Scientist: The target is the polymerase nucleotidyl transferase domain-containing protein: MNSKEKHIIALIKSKIQGKNPEADIILFGSHARGNANNDSDWDILILLKSSDVSRKLEQEYRHELFDVELETGEPISTFVFSKTDWETNHSVTPLYYNISREGIRI

The starting nanobody, numbered sequentially along its chain, is: EVQLVESGGGLVQAGGFLRLSCELRGSTVSRYTMAWFRQAPGKEREFVAGMRRNGGTVEFVKGRFTISRDNAKSTVYLQMSSLKPEDTAIYFCARDDDPYTISLTPDGYYWGRGTQVTVSS

Computed backbone of the complex, before any changes:
């Protein structure tokens, strides 16, 4: 990873940990695979210990990462689930499979 | 018992090359996510490079440090080039029981003893 990519990861981590130090933050997609281009989104999965992730809570995390997008000019796609829901209800999805093969826990 | 044994550290001049080795005893490196971290005096351990079971890598010192492995020798390498004084640190080999993801944080890893790398100007 180059210095710009490391800086973006550090900003994402700082924003999310500042809001919730117990959140798991996982980079996936082309930036995790090392084949991103200038137009590629930063794909970020956030897993929360809460049993329920409301639309409001999801939007709070999207808002935190939108600040990183504004600072860096890099588009960020944000996905938010409870850890329990992720493991029980999403484990057979293509998204889950991709993350289990390419995920980077930041 | 599964053990990590690092070697290959030492004193090297700036601009030089060094290859660190990490032998996994009691199992094979191809079962795990393997990583290198480093810790400079007074600083926290920081991620350097990692490799998943499927061979996918993440390398934080772009263009200078490369992770590789030899499954027959159950060994992971860190090839270091164009070394700089700021690369001076104890380098740790690490394994994660999750063979699919690479963690950039020290939590959840099993650690070797570390090997000292010192880069003189």
């Amino acid at each position: 990873m180059n210095s710009k990519e490391k800086h973006i990861i550090a900003l994402i981590k700082s924003k999310i940990q500042g809001k919730n130090p117990e959140a798991d933050i996982i980079l996936f997609g082309s930036h995790a695979r090392g084949n991103a281009n200038n137009d590629s989104d930063w794909d970020i999965l956030i897993l929360l210990k809460s049993s329920d992730v409301s639309r409001k809570l999801e939007q709070e995390y999207r808002h935190e990462l939108f600040d990183v997008e504004l600072e860096t000019g890099e588009p960020i796609s944000t996905f938010v689930f409870s850890k329990t829901d992720w493991e029980t209800n999403h484990s057979v999805t293509p998204l889950y499979y991709n993350i289990s093969r390419e995920g980077i826990r930041i | 018992e599964v053990q990590l044994v690092e070697s290959g550290g030492g004193l090297v001049q700036a601009g030089g090359f060094l290859r660190l080795s990490c032998e996994l005893r009691g199992s094979t490196v191809s079962r795990y996510t393997m990583a290198w971290f480093r810790q400079a005096p007074g600083k926290e351990r920081e991620f350097v490079a990692g490799m998943r079971r499927n061979g996918g890598t993440v390398e934080f010192v772009k263009g200078r440090f490369t992770i590789s492995r030899d499954n027959a020798k159950s060994t992971v390498y860190l090839q270091m080039s164009s070394l700089k004084p700021e690369d001076t640190a104890i380098y740790f080999c690490a394994r994660d029981d999750d063979p699919y993801t690479i963690s950039l944080t020290p939590d959840g890893y099993y650690w070797g003893r570390g090997t000292q790398v010192t880069v003189s100007s």

Colleague: Every structure and every change in binding here is a computational prediction, unconfirmed by measurement.

Scientist: Tell me whether R52S+T101I affects how the nanobody binds the target.

Colleague: It seems to: predicted binding improves, and this becomes the working design. The starting nanobody cannot be placed reliably, but now its CDR3 residue I101 rests against target G103, I104 and R105. S52, in CDR2, makes no lasting contact. Isoleucine's larger nonpolar surface plausibly helps, though this round cannot separate the mutations.

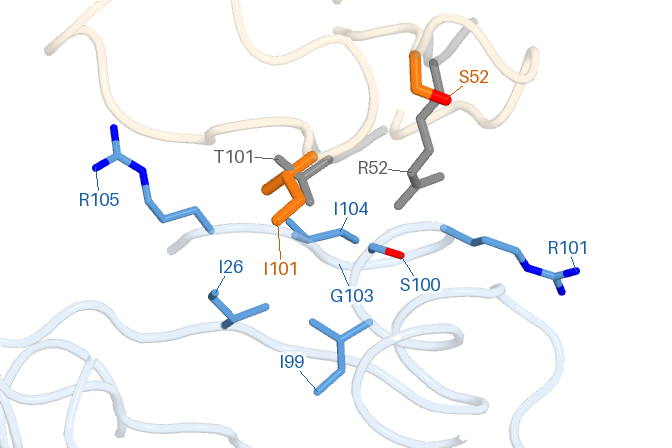
R52S+T101I near target G103, I104 and R105, with old side chains gray, new ones orange and target residues blue. The close-ups each come from a single predicted structure, whose polar contacts are dashed; only those that persist from model to model count as bonds in the text.

Scientist: Is the I102V+L104G variant worse at binding the target than the working design?

Colleague: No, it is predicted to be equivalent, and the working design stays. In CDR3, I102 forms backbone hydrogen bonds with target G103 and R105, while binder L104 bonds to the R105 backbone and lies against target I104 and I106. Neither replacement holds a contact, but the nanobody sits differently, which may compensate.

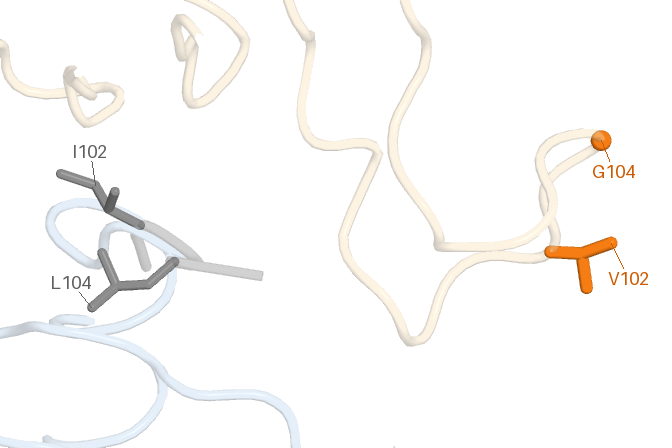
I102V+L104G, with the old binder laid onto the new pose.

Scientist: Quick question: does T105S make it bind better?

Colleague: No, computed binding stays about the same, so T105 remains. This CDR3 threonine only grazes target K13, R105 and I106, and serine grazes just R105. The missing methyl group apparently contributes little.

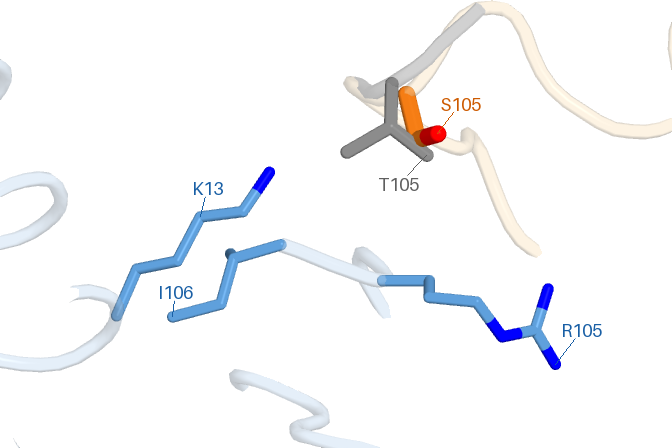
T105S beside target K13, R105 and I106.

Scientist: Is the D96H variant worse at binding than the working design?

Colleague: No, it's predicted to be better, and H96 is kept. The CDR3 aspartate has no stable contact, and histidine only brushes target R105, but binder D98 gains a salt bridge to that arginine. Removing a nearby negative charge may help D98 settle into position.

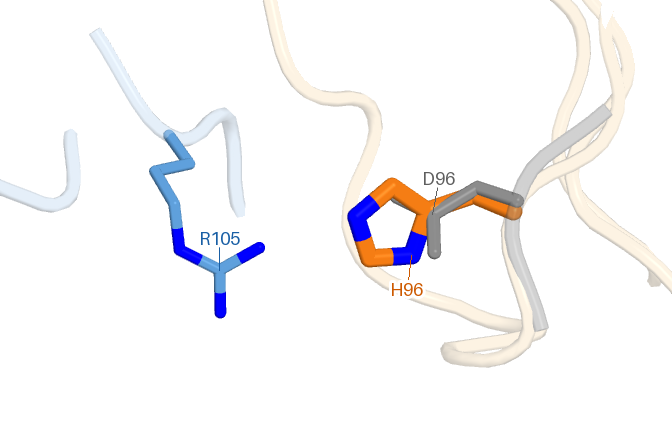
D96H with target R105.

Scientist: Indicate whether N54G+I101R raises, lowers or preserves binding.

Colleague: It lowers predicted binding, so both are dropped. In CDR2, glycine loses N54's light contact with target R101. Arginine at binder position 101 lies against target S100 and G103, bringing positive charge close to target R105. The D98 salt bridge disappears, as does binder I102's backbone bond to G103. Repulsion is a plausible cause, though the glycine may contribute.

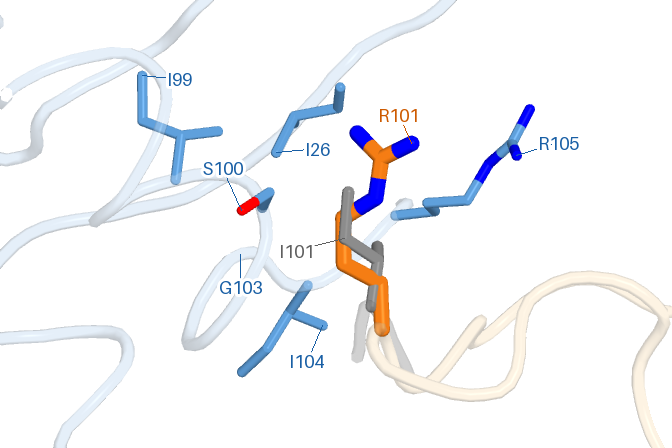
I101R among target S100, G103, I104 and R105.

Scientist: Tell me whether T105W affects binding.

Colleague: It seems to: modelled binding weakens, and threonine stays. Tryptophan trades glancing contacts with target K13, R105 and I106 for firmer packing against K13 alone. The contacts don't explain the loss, though this edge may suit small side chains better.

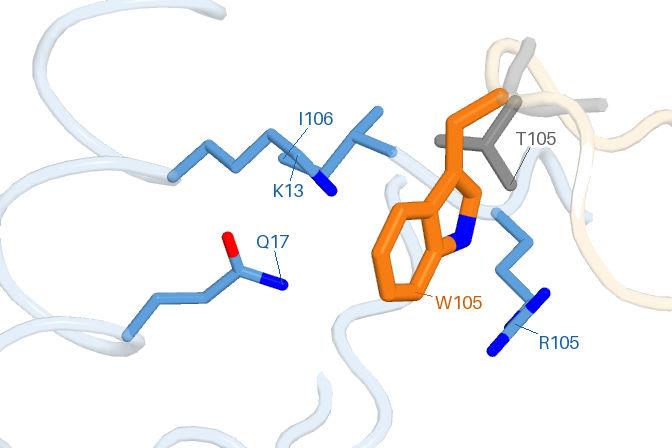
T105W near target K13, Q17, R105 and I106.

Scientist: Is N54L+V58T worse at binding the target than the working design?

Colleague: Yes, it is predicted to be worse, so neither CDR2 mutation is kept. Leucine presses on target R101, which asparagine only skims, and threonine meets target I104 as valine does. Putting a hydroxyl beside that hydrophobic residue could be costly, but so could losing asparagine's polar amide.

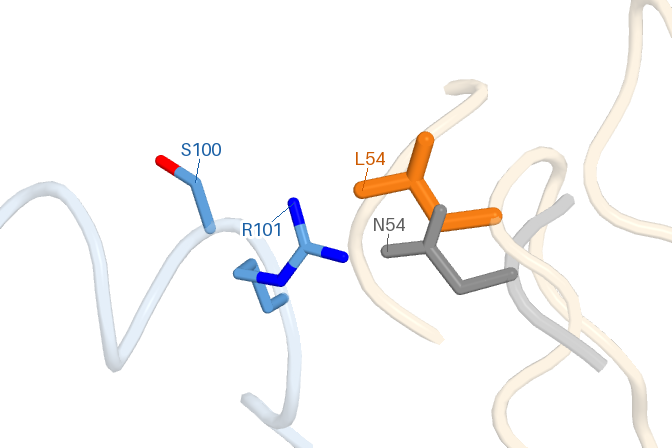
N54L beside target S100 and R101.

Scientist: Does D98V make it bind better?

Colleague: No, it is expected to bind worse, so D98 stays. Valine cannot replace the aspartate's salt bridge to target R105 and finds no other steady contact, which suggests that the charge pairing matters.

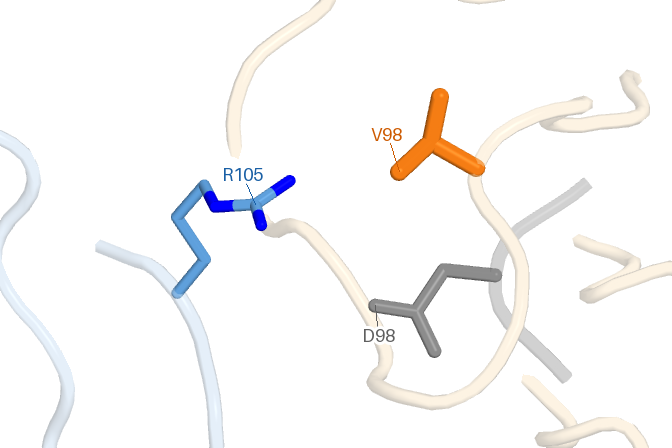
D98V with target R105.

Scientist: Is V58I+S103Q worse at binding than the working design?

Colleague: Yes, far worse in the prediction, and it is set aside. Binder V58 sits against target I104, and CDR3's S103 lightly touches target R105. Both replacements add bulk, but the variant has no reliable placement, so its contacts cannot show which is responsible.

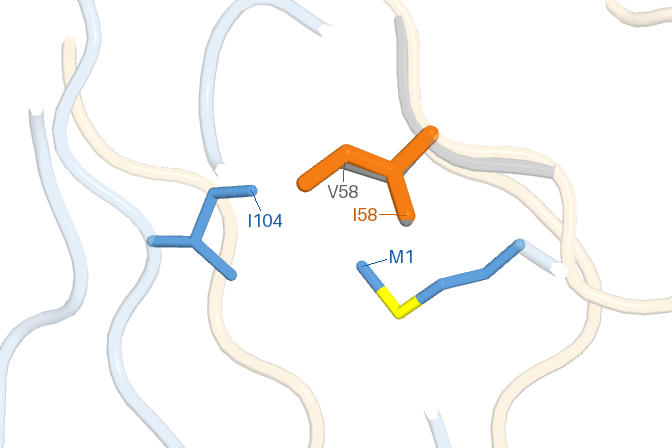
V58I near target M1 and I104, with the variant laid onto the earlier design's pose.

Scientist: Does S103A raise, lower or preserve binding?

Colleague: It lowers computed binding sharply, so serine remains. Alanine brushes target R105 just as serine does, yet binder D98 loses its salt bridge. The serine hydroxyl may help shape CDR3 for that pairing.

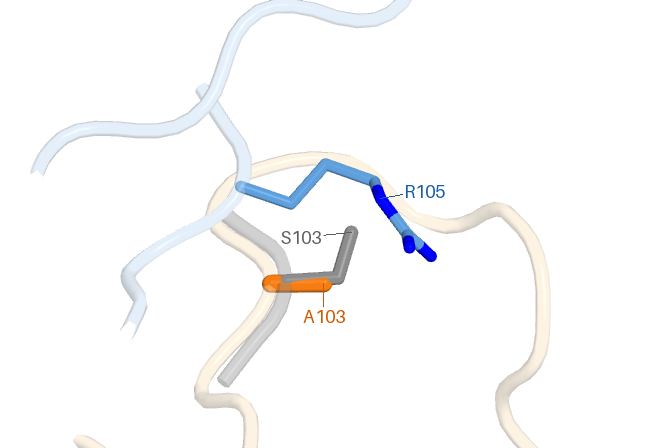
S103A with target R105.

Scientist: Tell me whether S52R affects how it binds.

Colleague: It seems to: predicted binding improves, and the original arginine returns to the working design. Where serine has no lasting contact, arginine hydrogen-bonds to the backbone of target R101, E102 and G103 and lies along the first two. Its length and multiple donors suit exposed carbonyls. This suggests that the first round's gain comes from T101I.

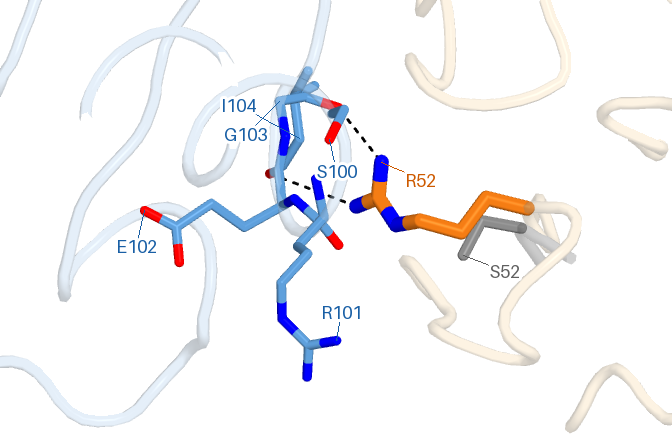
S52R alongside target R101, E102 and G103.

Scientist: Is V58N worse at binding the target than the working design?

Colleague: Yes, it is modelled as worse, and valine stays. Asparagine still meets target I104 and adds a hydrogen bond to the backbone of target A32. That bond may not repay the cost of stripping water from an amide beside a hydrophobic side chain.

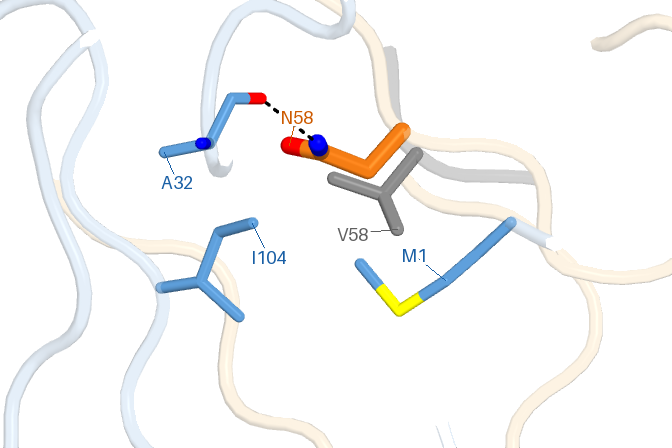
V58N near target M1, A32 and I104.

Scientist: Quick question: does P106S make it bind better?

Colleague: No, predicted binding falls, so proline is retained. Neither residue at this CDR3 position steadily touches the target, so contacts offer no explanation. Proline's restricted backbone may help hold the loop's shape.

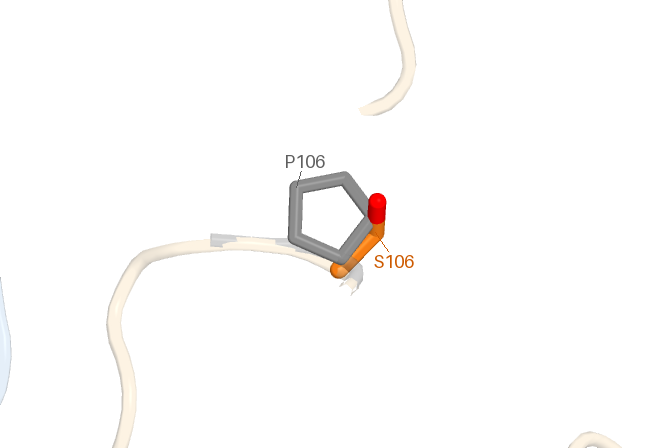
P106S in the binder.

Scientist: Is I102L+P106S worse at binding than the working design?

Colleague: Yes, it is predicted to be far worse, and is discarded. Leucine keeps the backbone bonds to target G103 and R105. However, binder I101 comes away from target G103 and I104, and binder N54 loses a hydrogen bond that it now makes to target R101's backbone. Since P106S alone costs less, leucine probably adds harm, perhaps because its different branching shifts the loop.

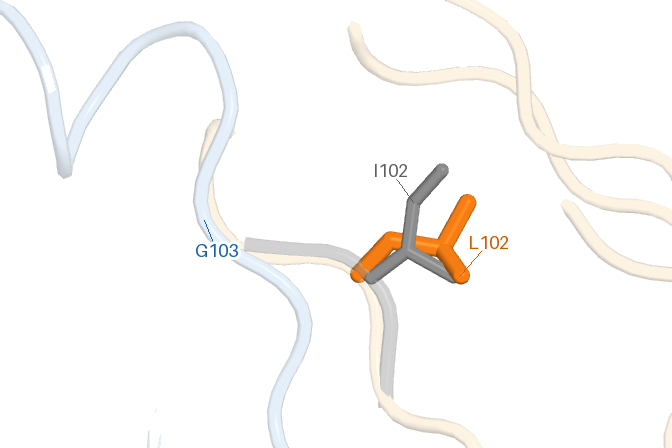
I102L beside target G103.

Scientist: Indicate whether H96N raises, lowers or preserves binding.

Colleague: It lowers predicted binding, so H96 stays. Asparagine loses histidine's faint contact with target R105. Because asparagine is also uncharged, removing aspartate's charge is probably not histidine's whole advantage; the ring itself may help.

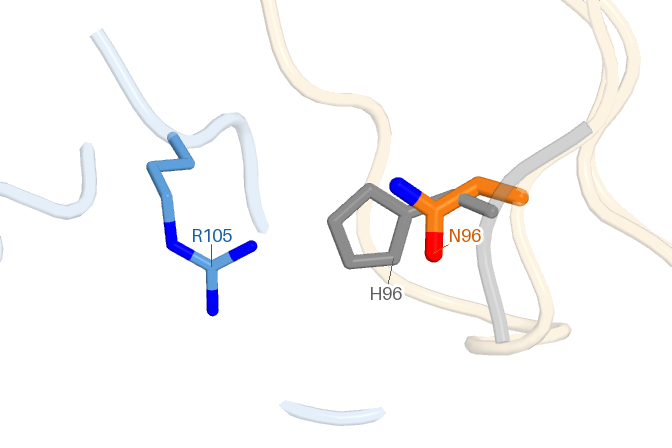
H96N with target R105.

Scientist: Tell me whether I101L affects binding.

Colleague: It seems to: computed binding weakens, and isoleucine is kept. Binder I101 nestles among target I99, G103, I104 and R105, whereas leucine rests only on G103. Binder N54 and I102 also lose their bonds to the backbone of target R101 and G103, respectively. The site appears to select for shape as well as hydrophobicity.

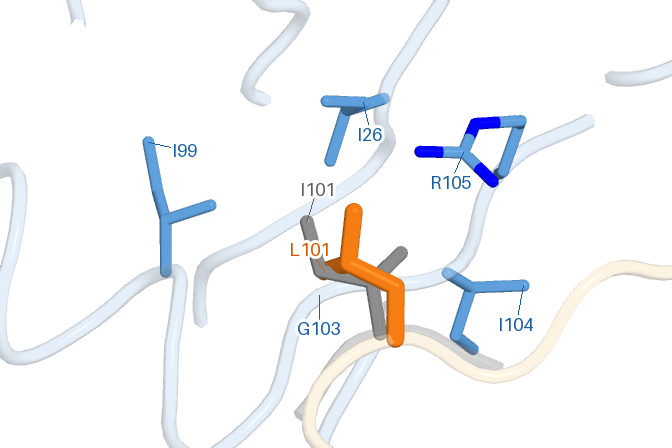
I101L among target I99, G103, I104 and R105.

Scientist: Is V58T alone worse at binding the target than the working design?

Colleague: Yes, far worse by prediction, so V58 stays. Valine lies against target I104, while the threonine variant cannot be placed with confidence. The two are similar in shape, which points to polarity as the problem. The earlier N54L+V58T loses less, but in a different background.

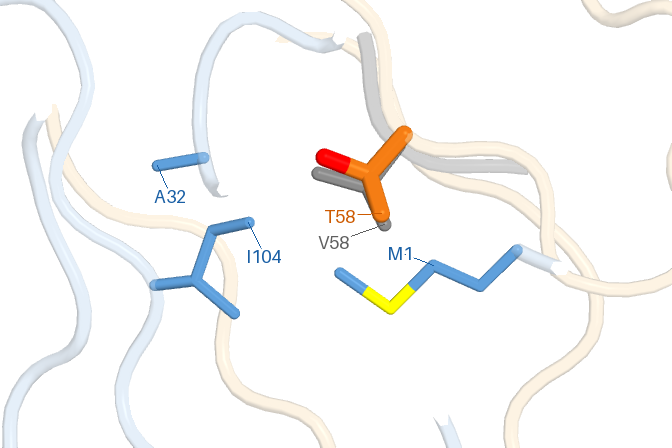
V58T near target M1, A32 and I104.

Scientist: Which design is best overall?

Colleague: The one carrying D96H+T101I, with its original R52 restored. It is predicted to bind far better than the start, with a confidently modelled interface: EVQLVESGGGLVQAGGFLRLSCELRGSTVSRYTMAWFRQAPGKEREFVAGMRRNGGTVEFVKGRFTISRDNAKSTVYLQMSSLKPEDTAIYFCARHDDPYIISLTPDGYYWGRGTQVTVSS

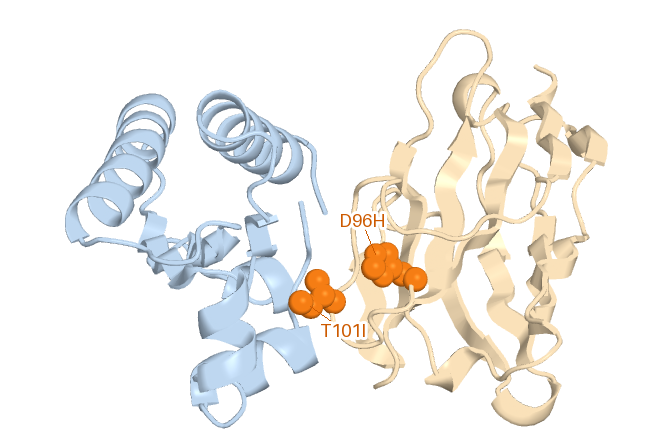
The final complex, with the target pale blue, the binder pale orange and the side chains changed by D96H+T101I as orange spheres.

Scientist: What does this target want from a binder?

Colleague: The predictions favor a binder that grips the target's C-terminal stretch, I99 to I106. In CDR3, that means isoleucine at 101 for a close nonpolar fit, I102 and L104 pairing backbone to backbone with the target, and an acidic D98 facing target R105. In CDR2, R52 and N54 supply hydrogen bonds to the target backbone, while nonpolar V58 joins binder L104 in covering target I104. Binder E59 and F60 meet the target's N-terminus, and binder Y100 meets target S100, though none of these is varied.

The predictions also favor keeping binder H96, S103 and P106, despite little or no direct contact. They argue against polar residues at binder position 58, tryptophan at 105, leucine at 101 and, less certainly, leucine at 102 or a positive charge beside target R105.